User: The target is BP-II, a basic phospholipase A2 from the venom of the pit viper Protobothrops flavoviridis.

Target sequence: SLVQLWKMIFQETGKEAAKNYGLYGCNCGVGRRGKPKDATDSCCYVHKCCYKKVTGCNPKMDSYSYSWKNKAIVCGEKNPPCLKQVCECDKAVAICLRENLGTYNKKYTIYPKPFCKKADTC

Starting nanobody: EVQLLESGGGEVQPGGSLRLSCAASGFPIFLYLMSWYRQAPGKQREWVSYIGLFDLTNYAESVKGRFTISRDNAKNTLYLQMSSLRAEDTAVYYCAKDDDDNDDYEDYDERYVWGQGTLVTVKP

The predicted pose of the binder on its target:
Amino acid sequence: SLVQLWKMIFQETGKEAAKNYGLYGCNCGVGRRGKPKDATDSCCYVHKCCYKKVTGCNPKMDSYSYSWKNKAIVCGEKNPPCLKQVCECDKAVAICLRENLGTYNKKYTIYPKPFCKKADTC
Amino acid sequence: EVQLLESGGGEVQPGGSLRLSCAASGFPIFLYLMSWYRQAPGKQREWVSYIGLFDLTNYAESVKGRFTISRDNAKNTLYLQMSSLRAEDTAVYYCAKDDDDNDDYEDYDERYVWGQGTLVTVKP
Repeated sequence: SLVQLWKMIFQETGKEAAKNYGLYGCNCGVGRRGKPKDATDSCCYVHKCCYKKVTGCNPKMDSYSYSWKNKAIVCGEKNPPCLKQVCECDKAVAICLRENLGTYNKKYTIYPKPFCKKADTC
Repeated sequence: EVQLLESGGGEVQPGGSLRLSCAASGFPIFLYLMSWYRQAPGKQREWVSYIGLFDLTNYAESVKGRFTISRDNAKNTLYLQMSSLRAEDTAVYYCAKDDDDNDDYEDYDERYVWGQGTLVTVKP
């Protein structure tokens, strides 16, 4: 679920997800995909493409099972296949955002998304 | 079926105020980027404002300080409070939902689900 995604982002980055990533660039948070502004934005682009491959559940509303073990996100093996896919999408973006904290740009934090250029297809 | 129904347009004197509403059905608005656009006669449709998660907002420069976007998640309704209206604000105003499931669009506007629009006329 979206709540679990925000928790994973905090667990990996140490930053509150809604404030820092909720409207970042062209791809992070709610809204459409667009041409990424930077590496952080590219993480979110890939995440949205990851969700588009998921069928049979609602990535924003449906909850999966995961744990925080040895400072790592572990998706539960007993998740239905669709929810395991969602969990892995969310884990991947949380890690990607942490890896790109060094180039996080505050001018993109609340980006005027309608001015984004069209994204490539997934 | 996703539907967006705008209301609250009308005629107003310069300096006046109006509040536009957009009743949404078929989806919960709090999960999506919701926007207002407007189109003046003979002009391209232009972005006015959006609201996202946790009521984070952004505005076109031409309306900053005069317009306020908001929503009531319990009523599934989006609002645009317009103040200090000017003649150049005369337009048909559209509510829009980002359709982030649609990859196959030719134009950036094609990815939105649009309402029917509501006319705002600011008298000269």

What is the site like?

Model: It combines hydrophobic residues, including target Leu2, Trp6, Leu23, Val30 and Pro114, with basic ones such as Arg32, Arg33, Lys60 and Lys118. The binder's CDR2 lies mainly against the former and its acidic CDR3 against the latter. All structures here are predicted, and the outcomes are computed from their interfaces rather than measured. Numbering runs sequentially along each chain, not by an antibody scheme.

User: How does a variant with L56I and R111Y compare with the start?

Model: Predicted binding is weaker. In the start, binder Leu56 rests against target Leu23, while binder Arg111 lies beside the like-charged target Arg32. The variant cannot be placed reliably, so its contacts offer no explanation. The start remains the running best.

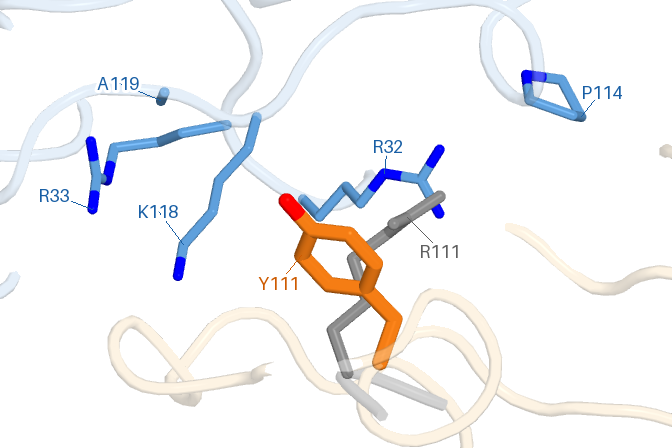
Binder swap R111Y near target Arg32 and Pro114, with the old side chain gray, the new one orange and target residues blue. Each close-up shows one of several predicted models, with close polar atoms joined by dashes; the discussion ignores those that don't recur across predictions.

User: What about D98W with Y108Q, both in CDR3?

Model: The pair underperforms in silico. Binder Asp98 forms a salt bridge with target Arg32 and hydrogen-bonds to its backbone, while binder Tyr108 lies against target Arg32, Pro114 and Lys118. The new arrangement is uncertain, but tryptophan cannot supply that salt bridge.

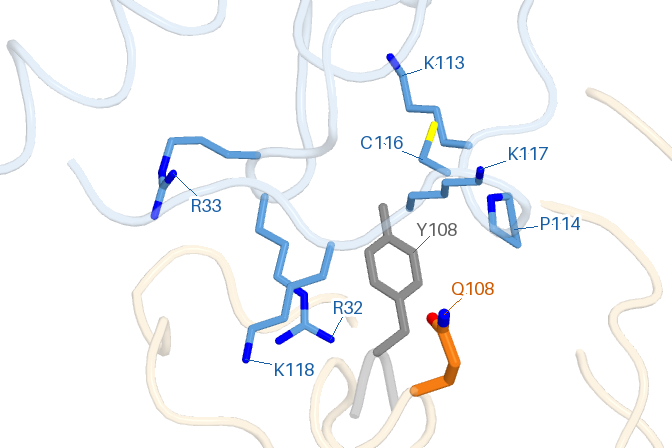
Binder swap Y108Q with target Arg32, Pro114 and Lys118.

User: And D98Y with Y108D?

Model: This variant is disfavored by the calculation and has no dependable geometry. The binder's net charge is unchanged, which suggests that where the acid and the ring sit matters more than total charge.

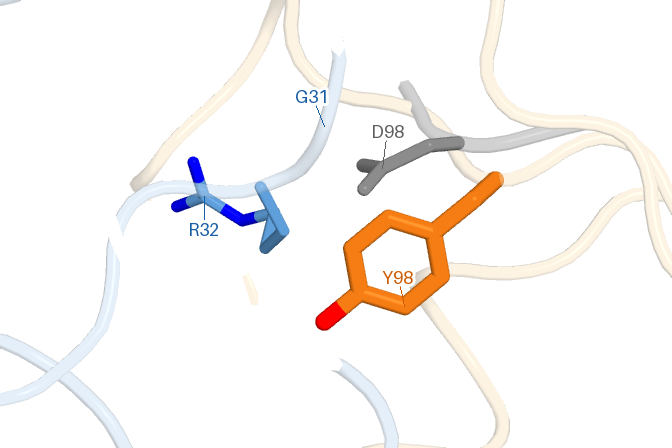
Binder swap D98Y beside target Gly31 and Arg32.

User: What do L33I and Y105F do?

Model: They are predicted to weaken binding. Binder Leu33 in CDR1 nestles against target Val30, Gly31 and Lys113, and binder Tyr105 in CDR3 meets target Lys118. Both swaps are conservative, yet the modelled complex becomes unreliable, for no evident reason.

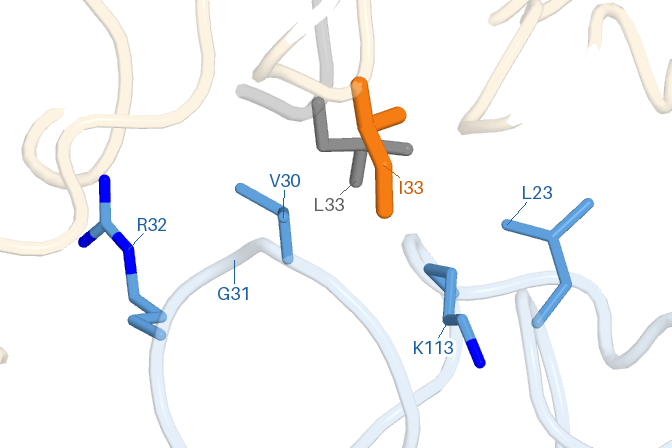
Binder swap L33I with target Val30, Gly31 and Lys113.

User: How does R111H fare alone?

Model: It is about level by the score. Histidine keeps the contact with target Arg32, adds a hydrogen bond and removes the close pairing of positive charges. That apparent relief brings no clear gain, so the start stays the running best.

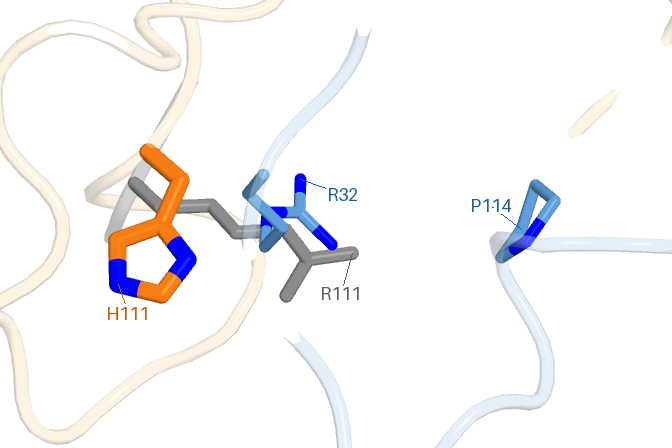
Binder swap R111H near target Arg32 and Pro114.

User: What about L31F with Y105F?

Model: Predicted binding is essentially unchanged, and neither swap is kept. In CDR1, binder Phe31 still touches target Met61 but loses leucine's packing and backbone hydrogen bond with target Lys60. Binder Phe105 lets go of target Lys118. Those contacts seem dispensable here.

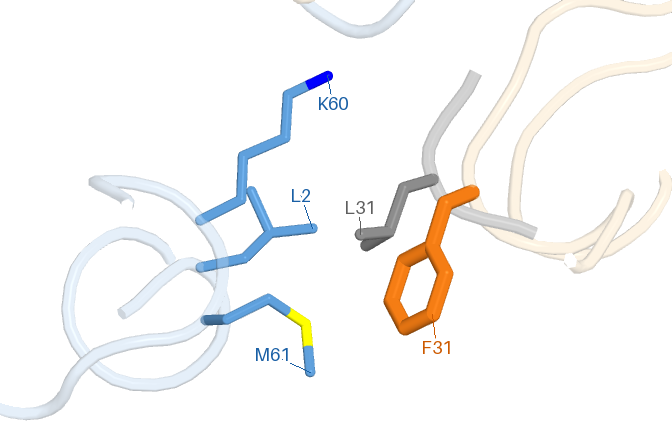
Binder swap L31F with target Lys60 and Met61.

User: And F54W with D98Y?

Model: This variant is inferior by the score. Binder Phe54 in CDR2 originally touches target Ala18. With no trustworthy placement, the added bulk there cannot be separated from the loss of the acid facing target Arg32.

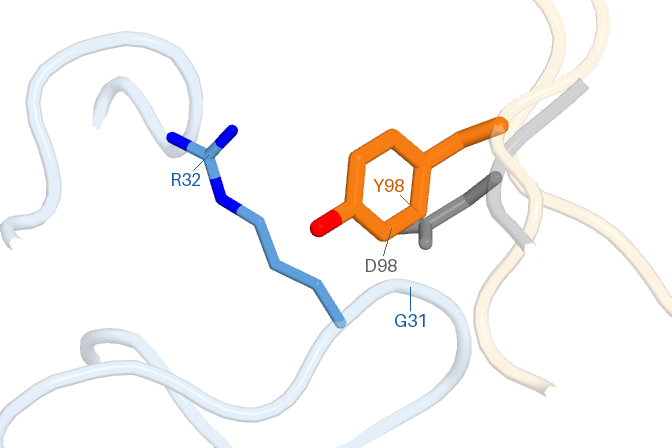
Target Gly31 and Arg32 around binder swap D98Y.

User: What does D98G do alone?

Model: It is predicted to weaken binding. The new contacts are unresolved, but glycine adds no bulk, so crowding is an unlikely cause. The missing salt bridge to target Arg32, or a looser loop, is more plausible.

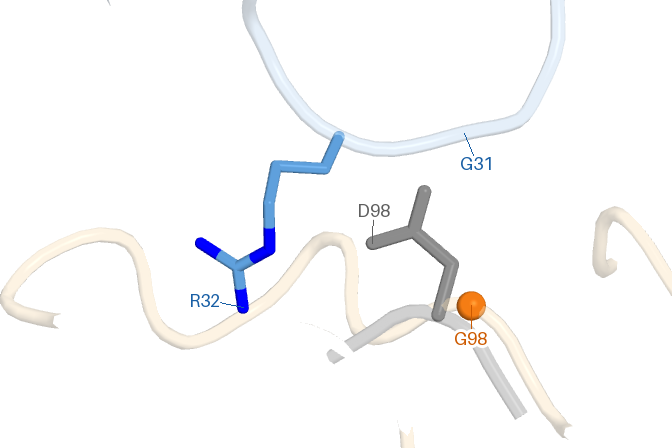
Binder swap D98G beside target Gly31 and Arg32.

User: How about D100Y with D101E?

Model: The calculation disfavors them. In CDR3, binder Asp100 pairs with target Lys60, and the backbone of binder Asp101 hydrogen-bonds to target Lys52. Losing the charge pair may matter, though the swaps come together and the resulting structure is uncertain.

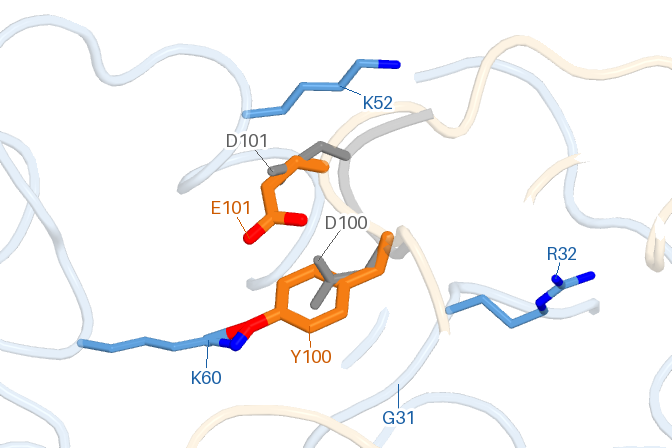
Binder swaps D100Y and D101E with target Lys52 and Lys60.

User: And D98R?

Model: Predicted binding is weaker. No reliable arrangement emerges, but the swap replaces an attraction to target Arg32 with a like charge. As with glycine, losing the carboxylate is the simplest reading.

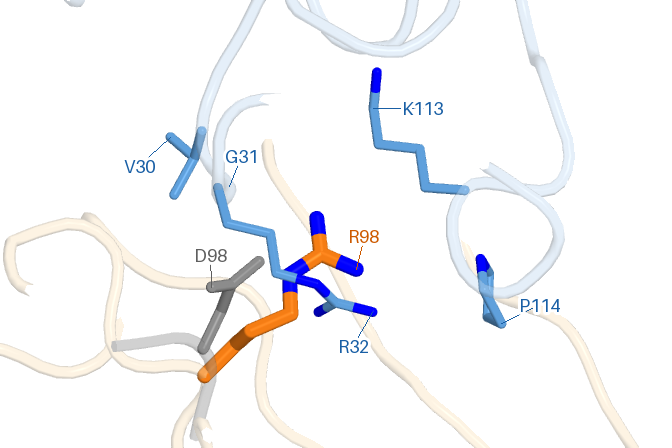
Binder swap D98R with target Gly31, Arg32 and Lys113.

User: What about D100E?

Model: It outperforms the start in silico and becomes the running best. Binder Glu100 keeps the salt bridge to target Lys60 and now also touches target Gly31, hydrogen-bonding to its backbone. The extra methylene probably supplies the reach. Elsewhere, binder Leu56 gains target Gly22 and the backbone of binder Arg111 bonds to target Arg32, while binder Asn58 and Tyr112 lose hydrogen bonds.

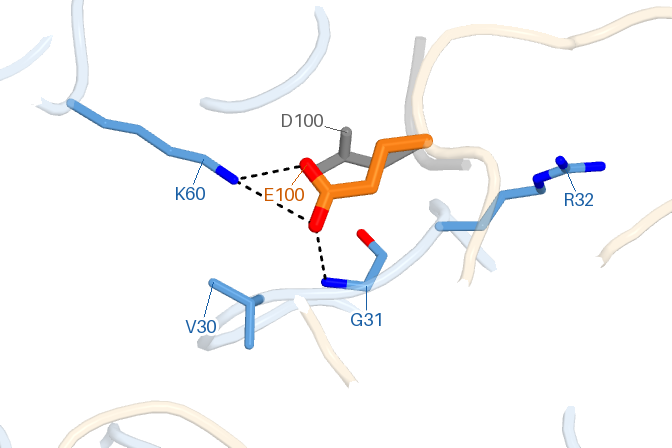
Binder swap D100E with target Gly31 and Lys60.

User: On that background, what do Y50M and R111H do?

Model: Predicted binding is stronger, and both join D100E in the running best. In CDR2, binder Met50 keeps tyrosine's contacts with target Pro112 and Lys113 but gives up Leu23, Pro114 and a hydrogen bond to the Tyr111 backbone. Binder His111 stays against target Arg32 without the backbone bond. Binder Asn58 regains its bond to the backbone of target Ile110, and binder Leu33 meets target Lys113. Flexible methionine may let its neighbors settle, but neither swap is isolated on this background.

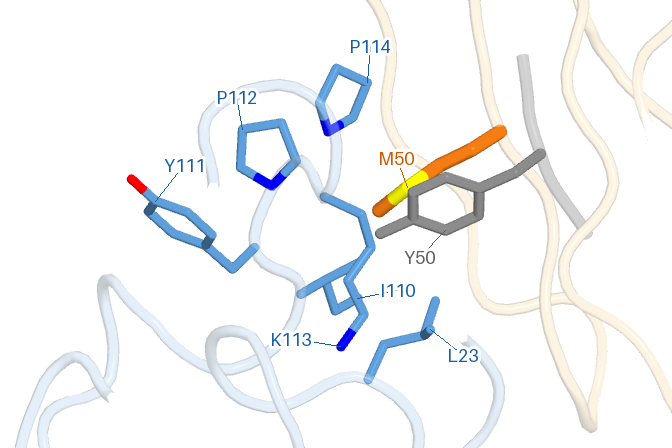
Binder swap Y50M with target Leu23, Pro112 and Lys113.

User: How do L31E and G52E fare?

Model: They underperform the running best in silico by a wide margin. Beforehand, binder Leu31 only grazes target Val30 and Lys60, and binder Gly52 in CDR2 grazes target Leu23 and Val30. The variant's placement is unclear, but forcing charge and bulk against hydrophobic surface could be costly.

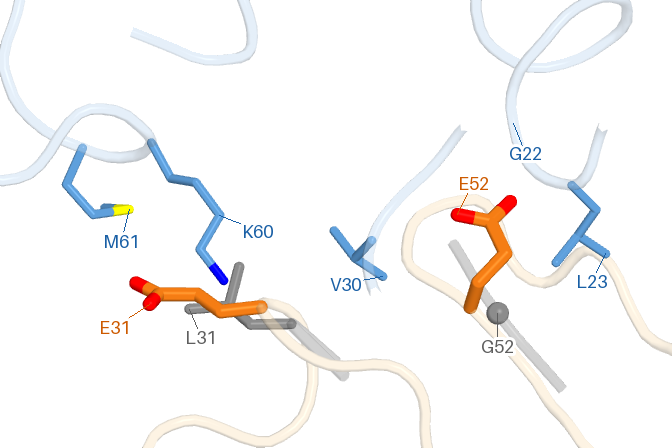
Binder swaps L31E and G52E with target Leu23, Val30 and Lys60.

User: What about D98Y by itself?

Model: Predicted binding is far weaker. Tyrosine still leans on target Arg32, but the salt bridge, the hydrogen bond to its backbone and the contact with target Gly31 all disappear. Binder Tyr108 also loses target Pro114. Packing alone apparently cannot replace aspartate's polar interactions.

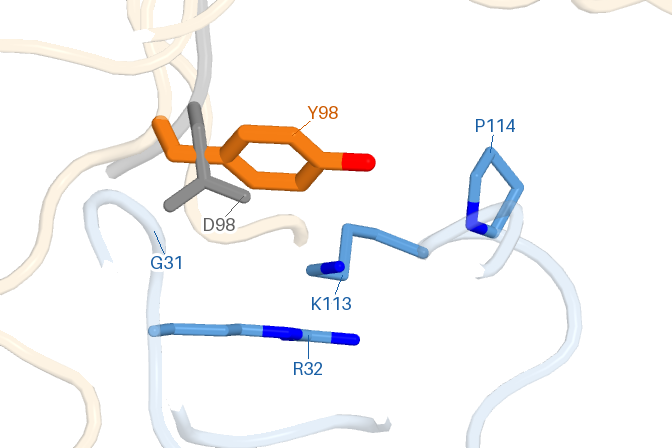
Binder swap D98Y with target Gly31, Arg32 and Pro114.

User: And N102D with Y108E?

Model: The calculation rates this variant about the same, so the running best stands. Binder residue 102 goes from brushing target Arg32 to having no steady partner. Binder Glu108 gives up tyrosine's contact with target Pro114 and only skims Arg32, to which binder Tyr112 gains a hydrogen bond. Neither new acid forms a salt bridge, which may be why the extra charge adds nothing.

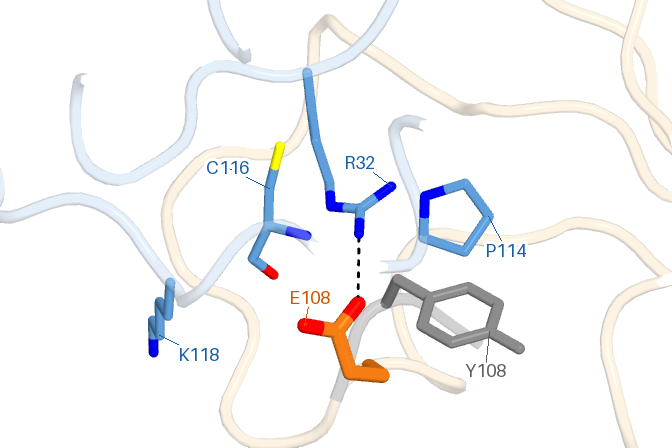
Binder swap Y108E near target Arg32 and Pro114.

User: What do L56V and D98Y do together?

Model: They are far inferior by the score, and the complex cannot be modelled with confidence. Binder Leu56 covers target Gly22 and Leu23, which valine might not reach. However, D98Y alone causes a large drop, so valine's share is unknown.

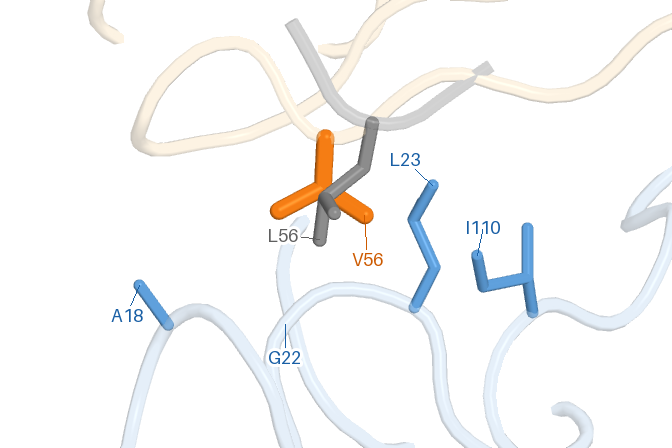
Binder swap L56V with target Gly22, Leu23 and Ile110.

User: How about T57A with D99N?

Model: They are predicted to strengthen binding, and the variant becomes the running best. Binder Ala57 in CDR2 brushes target Ile110, as threonine does, and now Leu23 too. Binder residue 99 in CDR3 hardly meets target Arg32 in either form. Such faint contacts do not explain the gain.

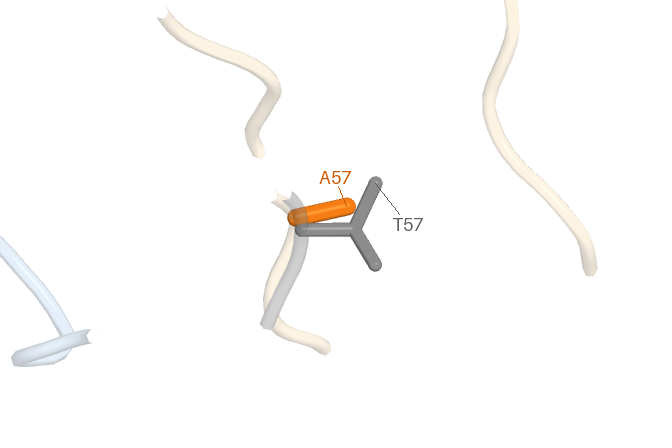
Binder swap T57A, with no target residue close enough to be drawn.

User: Which design is best overall?

Model: The one carrying Y50M, T57A, D99N, D100E and R111H. Its predicted binding is far stronger than the start's, and its modelled interface is moderately confident.

Its sequence: EVQLLESGGGEVQPGGSLRLSCAASGFPIFLYLMSWYRQAPGKQREWVSMIGLFDLANYAESVKGRFTISRDNAKNTLYLQMSSLRAEDTAVYYCAKDNEDNDDYEDYDEHYVWGQGTLVTVKP

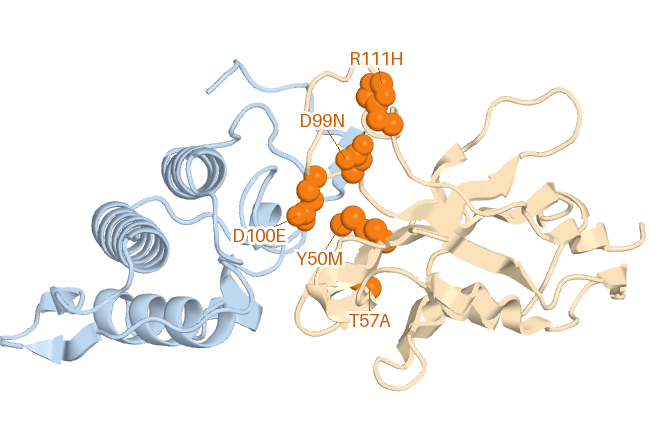
The whole final complex, with the target pale blue, the binder pale orange and side chains that differ from the start as orange spheres.

User: What does this target want from a binder?

Model: The predictions favor precisely placed acids in CDR3. The clearest are binder Asp98, holding target Arg32, and Glu100, spanning target Lys60 and Gly31. In the final model, binder Asp103 also pairs with target Arg33 and Lys52, and binder Asp104 and Glu106 with target Lys118, though no swap tests these.

Alongside them, the models favor hydrophobic cover: binder Leu33 on target Val30, binder Leu53 on target Leu2 and Trp6, binder Leu56 on target Leu23, and binder Trp47 and Met50 on target Pro112. Binder Met50 with His111, and Ala57 with Asn99, are favored as pairs, with individual credit unresolved.

The predictions argue against replacing binder Asp98, since every variant lacking it underperforms, and against placing glutamates at binder positions 31 and 52 together. Although the target is basic, added acids without a definite partner bring no predicted benefit.